Side-chain changes in an antibody against a bAvd-like protein

The surface that this antibody Fv covers is a mostly helical patch on a bAvd-like domain-containing protein from the Patescibacteria group. It offers a tryptophan for packing, several polar and charged side chains, and a short loop bearing a lysine. All structures and binding outcomes described here are computed, not measured in the laboratory.

Target sequence: MISKEKEAYQYWQTLHQNFPKIARFGIGQKIEQSFLSVLELTFTASYLPPEQKVILLGKTISRLDILKFFTQLAWEDKLIPTAKYAELSQKLEEIGRMLGGWRKGLLQKKTPPR

Starting antibody: VH: QVQLQESGPGLVKPSETLSLTCTVSGFSVSKAALHWVRQAPGKGLEWLGVIMLGGRTHYNTPFTSRLTISVDTSKNQFSLKLSSVTAADTAVYYCARMESAGLDHWGQGTLVTVSS VL: EIVLTQSPDFQSVTPKEKVTITCRASQSVRSYLHWYQQKPDQSPKLLIKHASTLVSGIPSRFSGSGSGTDFTLTINSLEAEDAATYYCQQDYDSELTFGQGTKLEIK

Predicted structure:
């Protein structure tokens, strides 16, 4: 899981280095901070008990959604070419599926019998 | 074997909504950016819009008020709705895939005629 | 909007000759420029991606070059089956655009 987040982050860095200086320190820094936050929260969640892991994964998924929003803004502002944004989107959606699957798996193990 | 196939009514009345579906096989609609492109008879190619992985869309500016692109993951399909059509919307409509660069796979195309 | 202007609009060509088609962008698209072939009554087919990368399965007589605003598609030894309309397309911008097309005919 975290290896896919690292791969997406490294791909993002190849896009970020091409931003004009003003955007690099503006929306580019927001995207950077959001990426690192997803990485940090995923790493921290790996060491938590299942109950706390579920809570933190929920926060991680929310942070990922914010990251997706900012990358869309950058794309629409012509900071990320369309083909590169499609590749970045593929990586972010894969991360979302993996985080969601992990959290769902933990919730299903805690679902009370009926 | 990646395949895309457009389907929908070939004739639409003016002021109504043109509605098309692209059925996809050989890949998941959730794993590629998906585009609609049209071509009026005897004319060039006109890009309409894209739906990105995760459902984010961007439409060509003249169409932003009339165009909706959506995806149905369970049916492995994506769709086009174009409201308030006129004769100027008569065209062959193509669905196409973007995996990494360019539109690497295209449907057959379907002619939609807007006529009273 | 990024406008792509192709030249020529039409060309009649003898088999085995070299054919050159140009595409000029109204602003830089760096290398985010692609070429398509469309035969009559068929859907377009991607030939060249990223200005110069030949798509798998496309004959090696096709090549592309350029960057920024000026791009060229070359057919090194034209064959009869290459009679078609050729389009350039950019995806540098969030709104994709196509050139107006170049129609090639045999003789």
């Amino acid at each position: 899981m975290i290896s896919k987040e690292k791969e997406a982050y490294q791909y993002w860095q190849t896009l970020h280095q091409n931003f004009p200086k003003i955007a690099r320190f503006g929306i580019g820094q927001k995207i950077e901070q959001s990426f690192l936050s997803v990485l940090e929260l995923t790493f921290t969640a790996s060491y938590l008990p299942p109950e706390q892991k579920v809570i933190l994964l929920g926060k991680t998924i929310s942070r990922l959604d914010i990251l997706k929003f900012f990358t869309q803004l950058a794309w629409e502002d012509k900071l990320i070419p369309t083909a590169k944004y499609a590749e970045l989107s593929q990586k972010l959606e894969e991360i979302g599926r993996m985080l969601g699957g992990w959290r769902k798996g933990l919730l299903q193990k805690k679902t009370p019998p009926r | 074997q990646v395949q895309l196939q457009e389907s929908g009514p070939g004739l639409v009345k003016p002021s109504e909504t043109l509605s098309l579906t692209c059925t996809v096989s050989g890949f998941s609609v959730s794993k590629a950016a998906l585009h609609w492109v049209r071509q009026a008879p005897g004319k060039g190619l006109e890009w309409l819009g894209v739906i990105m992985l995760g459902g984010r869309t961007h439409y060509n500016t003249p169409f932003t008020s009339r165009l909706t692109i959506s995806v149905d993951t369970s049916k492995n399909q994506f769709s086009l709705k174009l409201s308030s059509v006129t004769a100027a919307d008569t065209a062959v409509y193509y669905c196409a895939r973007m995996e990494s660069a360019g539109l690497d796979h295209w449907g057959q195309g379907t002619l939609v005629t807007v006529s009273s | 909007e990024i406008v792509l202007t192709q030249s020529p609009d039409f060309q009649s060509v003898t088999p085995k000759e070299k054919v050159t088609i140009t595409c000029r962008a109204s602003q830089s698209v760096r290398s985010y420029l692609h070429w398509y072939q469309q035969k009559p009554d068929q859907s377009p087919k991607l030939l060249i991606k990223h200005a110069s990368t030949l798509v798998s399965g496309i004959p090696s007589r096709f090549s592309g070059s350029g960057s920024g605003t000026d791009f060229t598609l070359t057919i090194n030894s034209l064959e009869a089956e290459d009679a078609a309309t050729y389009y350039c397309q950019q995806d540098y911008d969030s709104e994709l655009t196509f050139g107006q097309g170049t129609k090639l005919e045999i003789k």

Residues are numbered sequentially along each chain. The second heavy-chain binding loop lies across target Gln72, Trp75 and the helix from Thr82 to Gln90, while the third light-chain loop meets target Trp75, Lys78, Pro81 and Thr82. Each design makes one change to the reference, the best antibody so far, and is compared with it.

The first design changes heavy-chain glycine 54 to aspartate, and the model reports impaired binding. Gly54 only grazes target Glu93, and with aspartate the antibody cannot be placed reliably. A side chain may crowd this spot, and a negative one may also repel the glutamate.

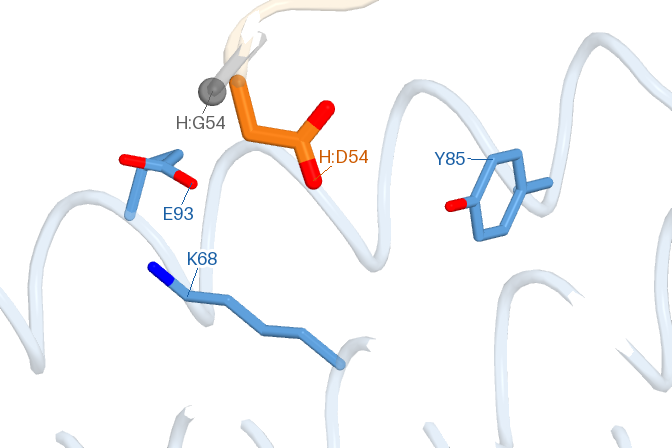
Heavy-chain glycine 54 to aspartate near target Lys68, Tyr85 and Glu93, with the old residue gray, the new one orange and target residues blue. Dashes in these pictures mark polar contacts in a single prediction; the discussion ignores those that don't recur across predictions.

Following the change of light-chain aspartate 93 to serine, the complex is predicted to be far more stable. Asp93 forms a salt bridge with target Lys78; serine rests against that lysine instead and keeps the backbone hydrogen bond to target Thr82. Light-chain Gln27 gains a hydrogen bond to Lys78, and light-chain Ser94 now touches target Glu76. A small neutral residue seems to let its neighbors settle, outweighing the lost charge pair. This design becomes the reference.

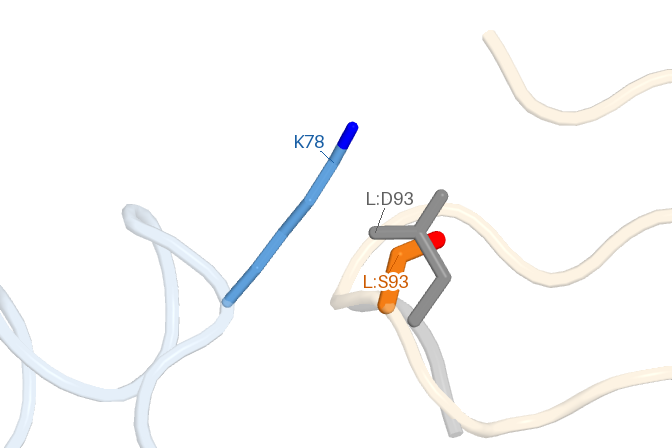
Light-chain aspartate 93 to serine, beside target Lys78.

Once heavy-chain glycine 54 is changed to alanine, the modelled interaction weakens sharply. The glancing contact with target Glu93 gives way to an uncertain complex. Since alanine is neutral, charge cannot explain both results at this position; the loop probably needs glycine's small size or backbone freedom.

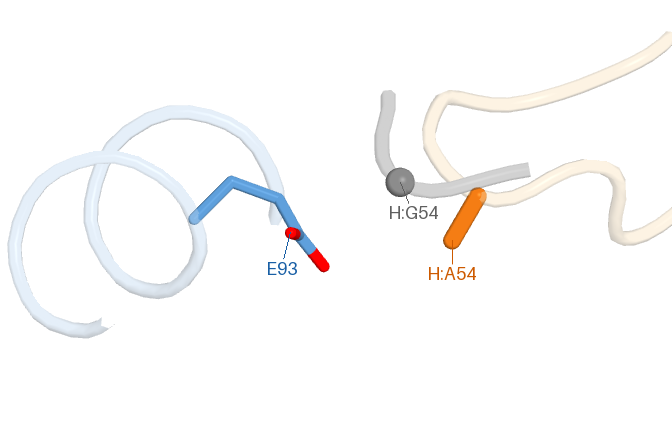
Heavy-chain glycine 54 to alanine, beside target Glu93.

For heavy-chain histidine 58 to lysine, the prediction is essentially no change. His58 lies against target Trp75 and Glu76 and hydrogen-bonds to the latter. Lysine keeps only Trp75, and light-chain Ser93 and Ser94 lose their packing against target Lys78 and Glu76, respectively. The contacts do not explain why this costs so little. The reference keeps histidine.

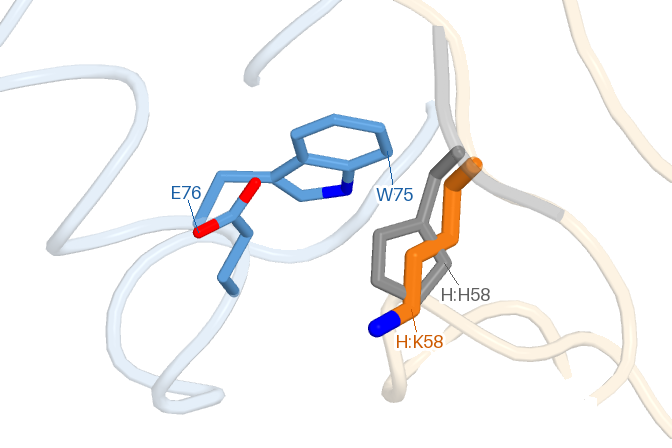
Heavy-chain histidine 58 to lysine, with target Trp75 and Glu76.

For heavy-chain methionine 52 to phenylalanine, the model indicates greatly impaired binding. Met52 fits among target Trp75, Tyr85 and Ala86, whereas the variant has no dependable docking position. Both side chains are hydrophobic, but flexible methionine can presumably follow a contour that a rigid ring cannot.

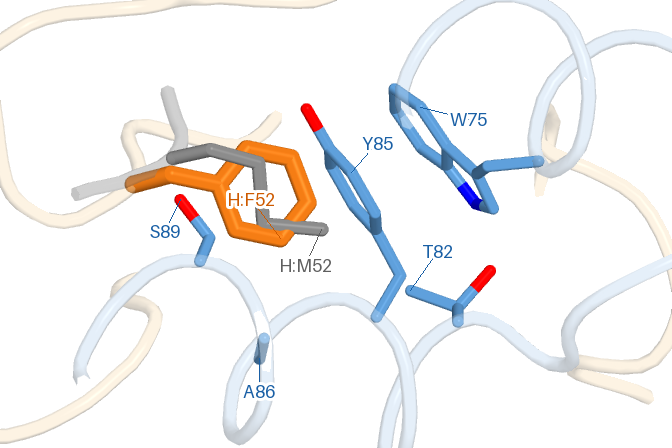
Heavy-chain methionine 52 to phenylalanine, among target Trp75, Thr82, Tyr85, Ala86 and Ser89.

After light-chain serine 94 is changed to lysine, the computed complex is much less stable. Lysine retains serine's contacts with target Trp75 and Glu76 and adds a backbone hydrogen bond to target Thr82, while light-chain Tyr92 reaches target Pro81. However, heavy-chain His58 loses its hold on Glu76. The longer side chain may disturb this shared part of the interface.

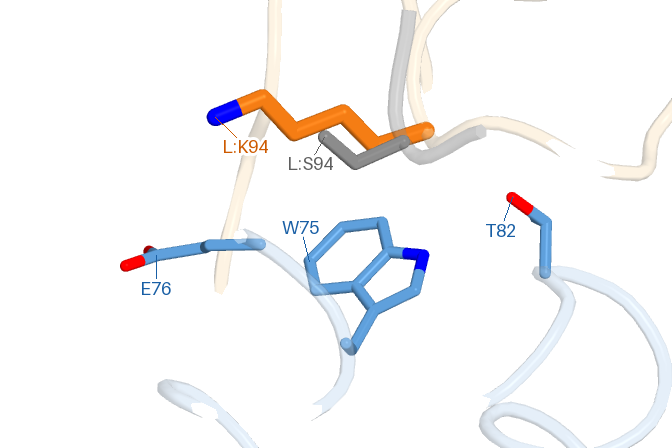
Light-chain serine 94 to lysine, with target Trp75, Glu76 and Thr82.

When light-chain tyrosine 32 is changed to arginine, the predicted interaction weakens greatly. The tyrosine ring lies on target Pro81, a commonly favorable pairing, and the arginine variant yields no trustworthy arrangement. Losing the ring and bringing positive charge near target Lys84 could both contribute.

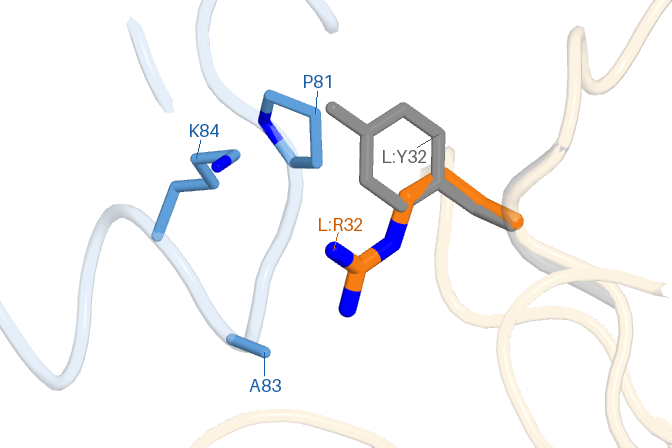
Light-chain tyrosine 32 to arginine, overlaid on the earlier design's pose, with target Pro81, Ala83 and Lys84.

In brief, changing heavy-chain arginine 56 to lysine is expected to make binding far worse. Arg56 both touches and hydrogen-bonds to target Gln72; lysine only touches it. Target Glu76 also loses its hydrogen bond with heavy-chain His58 and its contact with light-chain Ser94. Conserving the positive charge is apparently not enough.

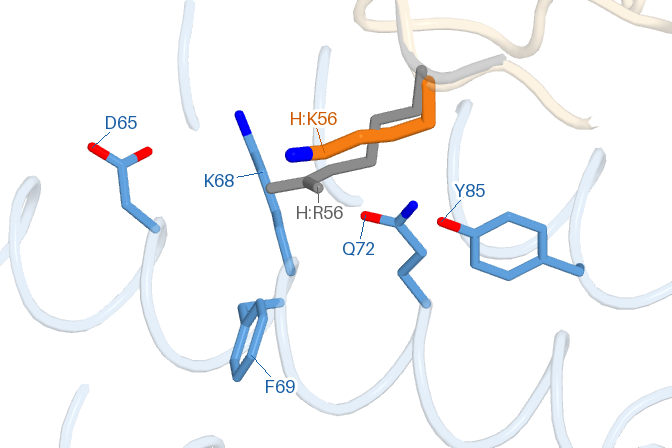
Heavy-chain arginine 56 to lysine, near target Asp65, Lys68, Phe69, Gln72 and Tyr85.

The model's result for heavy-chain arginine 56 to tyrosine is impaired binding. Tyrosine also meets target Gln72 without the hydrogen bond, and both heavy-chain His58 and light-chain Ser94 part from target Glu76. The bulky ring may shift how the neighboring residues sit.

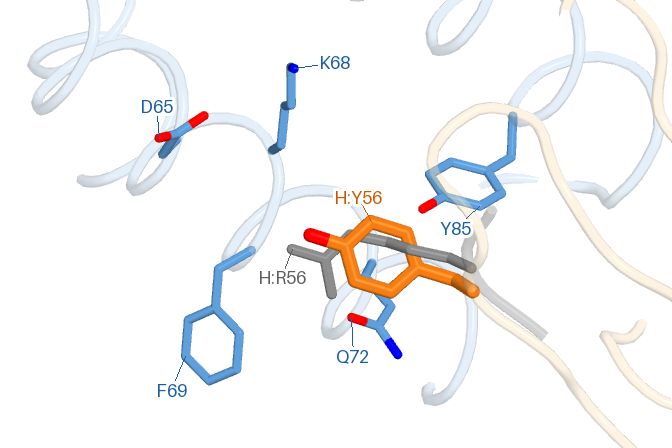
Heavy-chain arginine 56 to tyrosine, near target Asp65, Lys68, Phe69, Gln72 and Tyr85.

Following the change of heavy-chain arginine 56 to valine, the modelled complex is more stable. Valine too contacts target Gln72 without a hydrogen bond, so that bond appears dispensable. Here the contacts with target Glu76 survive, and heavy-chain Lys31 no longer sits close to the like charge of target Arg97. A compact, branched side chain plausibly fits without the disturbance seen with lysine and tyrosine. This design becomes the reference.

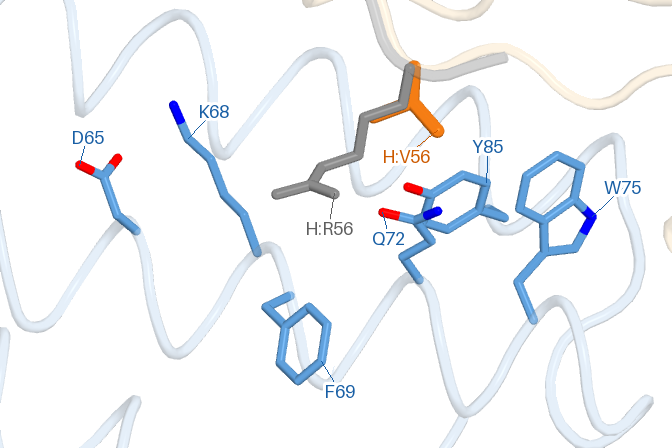
Heavy-chain arginine 56 to valine, with target residues including Phe69, Gln72, Trp75 and Tyr85.

Once heavy-chain methionine 98 is changed to tyrosine, the interaction is predicted to weaken severely. Met98, in the third heavy-chain loop, rests on target Thr82 and Ala83. The variant cannot be positioned with confidence, perhaps because there is too little room for a ring against the helix.

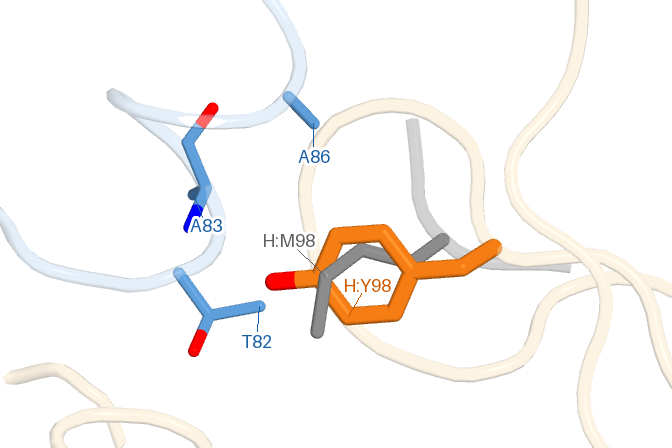
Heavy-chain methionine 98 to tyrosine, with target Thr82, Ala83 and Ala86.

The forecast for light-chain serine 93 to tyrosine is much worse binding. Tyrosine preserves the contact with target Lys78 and the backbone bond to target Thr82. Yet heavy-chain His58 and light-chain Ser94 lose target Glu76, and heavy-chain Lys31 again approaches target Arg97. Together with the aspartate result, this suggests that the position suits a residue both small and neutral.

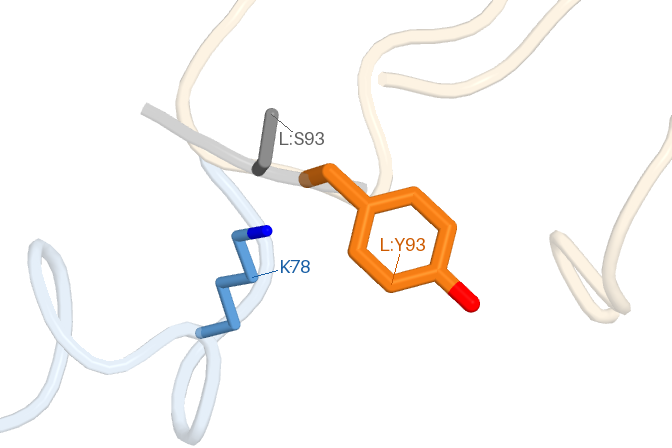
Light-chain serine 93 to tyrosine, beside target Lys78.

For heavy-chain histidine 58 to tyrosine, the model returns impaired binding. Tyrosine still touches target Trp75 and Glu76 but lacks the hydrogen bond, and light-chain Ser94 loses Glu76. New packing of heavy-chain Met52 on target Thr82 and heavy-chain Val56 on Trp75 does not compensate. Because lysine gives up the same bond at little cost, the larger ring is the likelier problem.

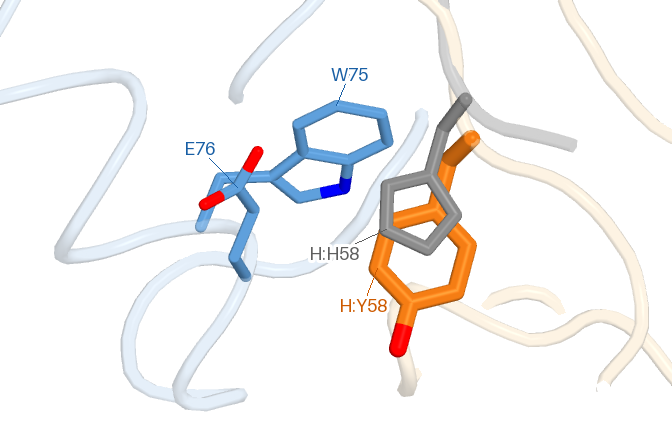
Heavy-chain histidine 58 to tyrosine, with target Trp75 and Glu76.

After heavy-chain leucine 53 is changed to proline, the complex is computed to be more stable. Both residues lie against target Ser89 and Gln90, so the contacts offer no explanation. Proline restricts the backbone and may hold the loop in a suitable shape. This design becomes the reference.

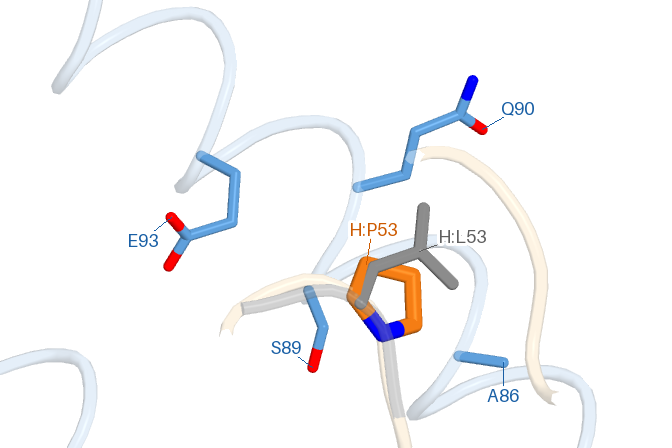
Heavy-chain leucine 53 to proline, with target Ala86, Ser89, Gln90 and Glu93.

When light-chain tyrosine 92 is changed to phenylalanine, the predicted interaction persists about as before. Either ring leans on target Lys78, suggesting that the hydroxyl contributes little. The reference keeps tyrosine.

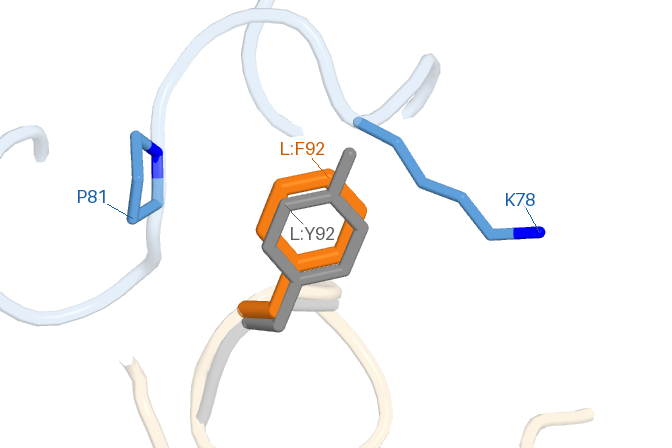
Light-chain tyrosine 92 to phenylalanine, with target Lys78 and Pro81.

The best design overall combines light-chain aspartate 93 to serine, heavy-chain arginine 56 to valine and heavy-chain leucine 53 to proline. Its predicted binding is far better than that of the starting antibody, and its interface is modelled with confidence.

Final antibody: VH: QVQLQESGPGLVKPSETLSLTCTVSGFSVSKAALHWVRQAPGKGLEWLGVIMPGGVTHYNTPFTSRLTISVDTSKNQFSLKLSSVTAADTAVYYCARMESAGLDHWGQGTLVTVSS VL: EIVLTQSPDFQSVTPKEKVTITCRASQSVRSYLHWYQQKPDQSPKLLIKHASTLVSGIPSRFSGSGSGTDFTLTINSLEAEDAATYYCQQDYSSELTFGQGTKLEIK

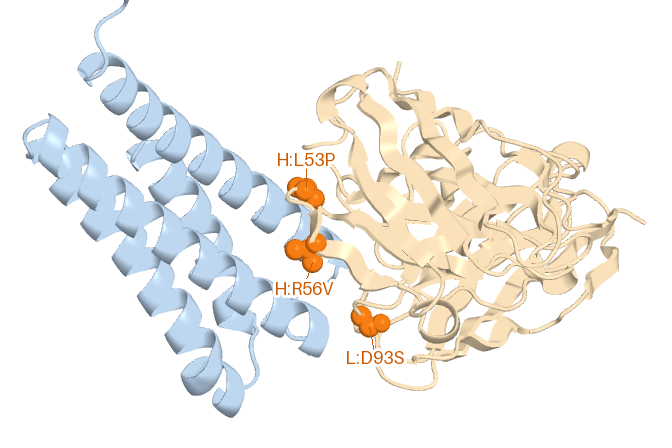
The whole final complex, with the target pale blue, the antibody pale orange and the side chains that differ from the start as orange spheres.

For this target, the predictions favor close packing around Trp75 and the helix beginning at Thr82. Heavy-chain Val50, Met52 and His58 and light-chain Ser94 surround the tryptophan, while light-chain Asp91 and Ser93 hold Thr82 through backbone hydrogen bonds. On the heavy chain, the preferred residues are flexible methionines at 52 and 98, proline at 53, glycine at 54, compact valine at 56 and histidine at 58, where lysine is tolerated. On the light chain, they are small neutral serines at 93 and 94, tyrosine at 32 against target Pro81, and tyrosine or phenylalanine at 92 against target Lys78. The predictions disfavor adding a side chain at heavy-chain 54, replacing the methionines with rings, and introducing long or bulky residues that disturb the fit around target Glu76.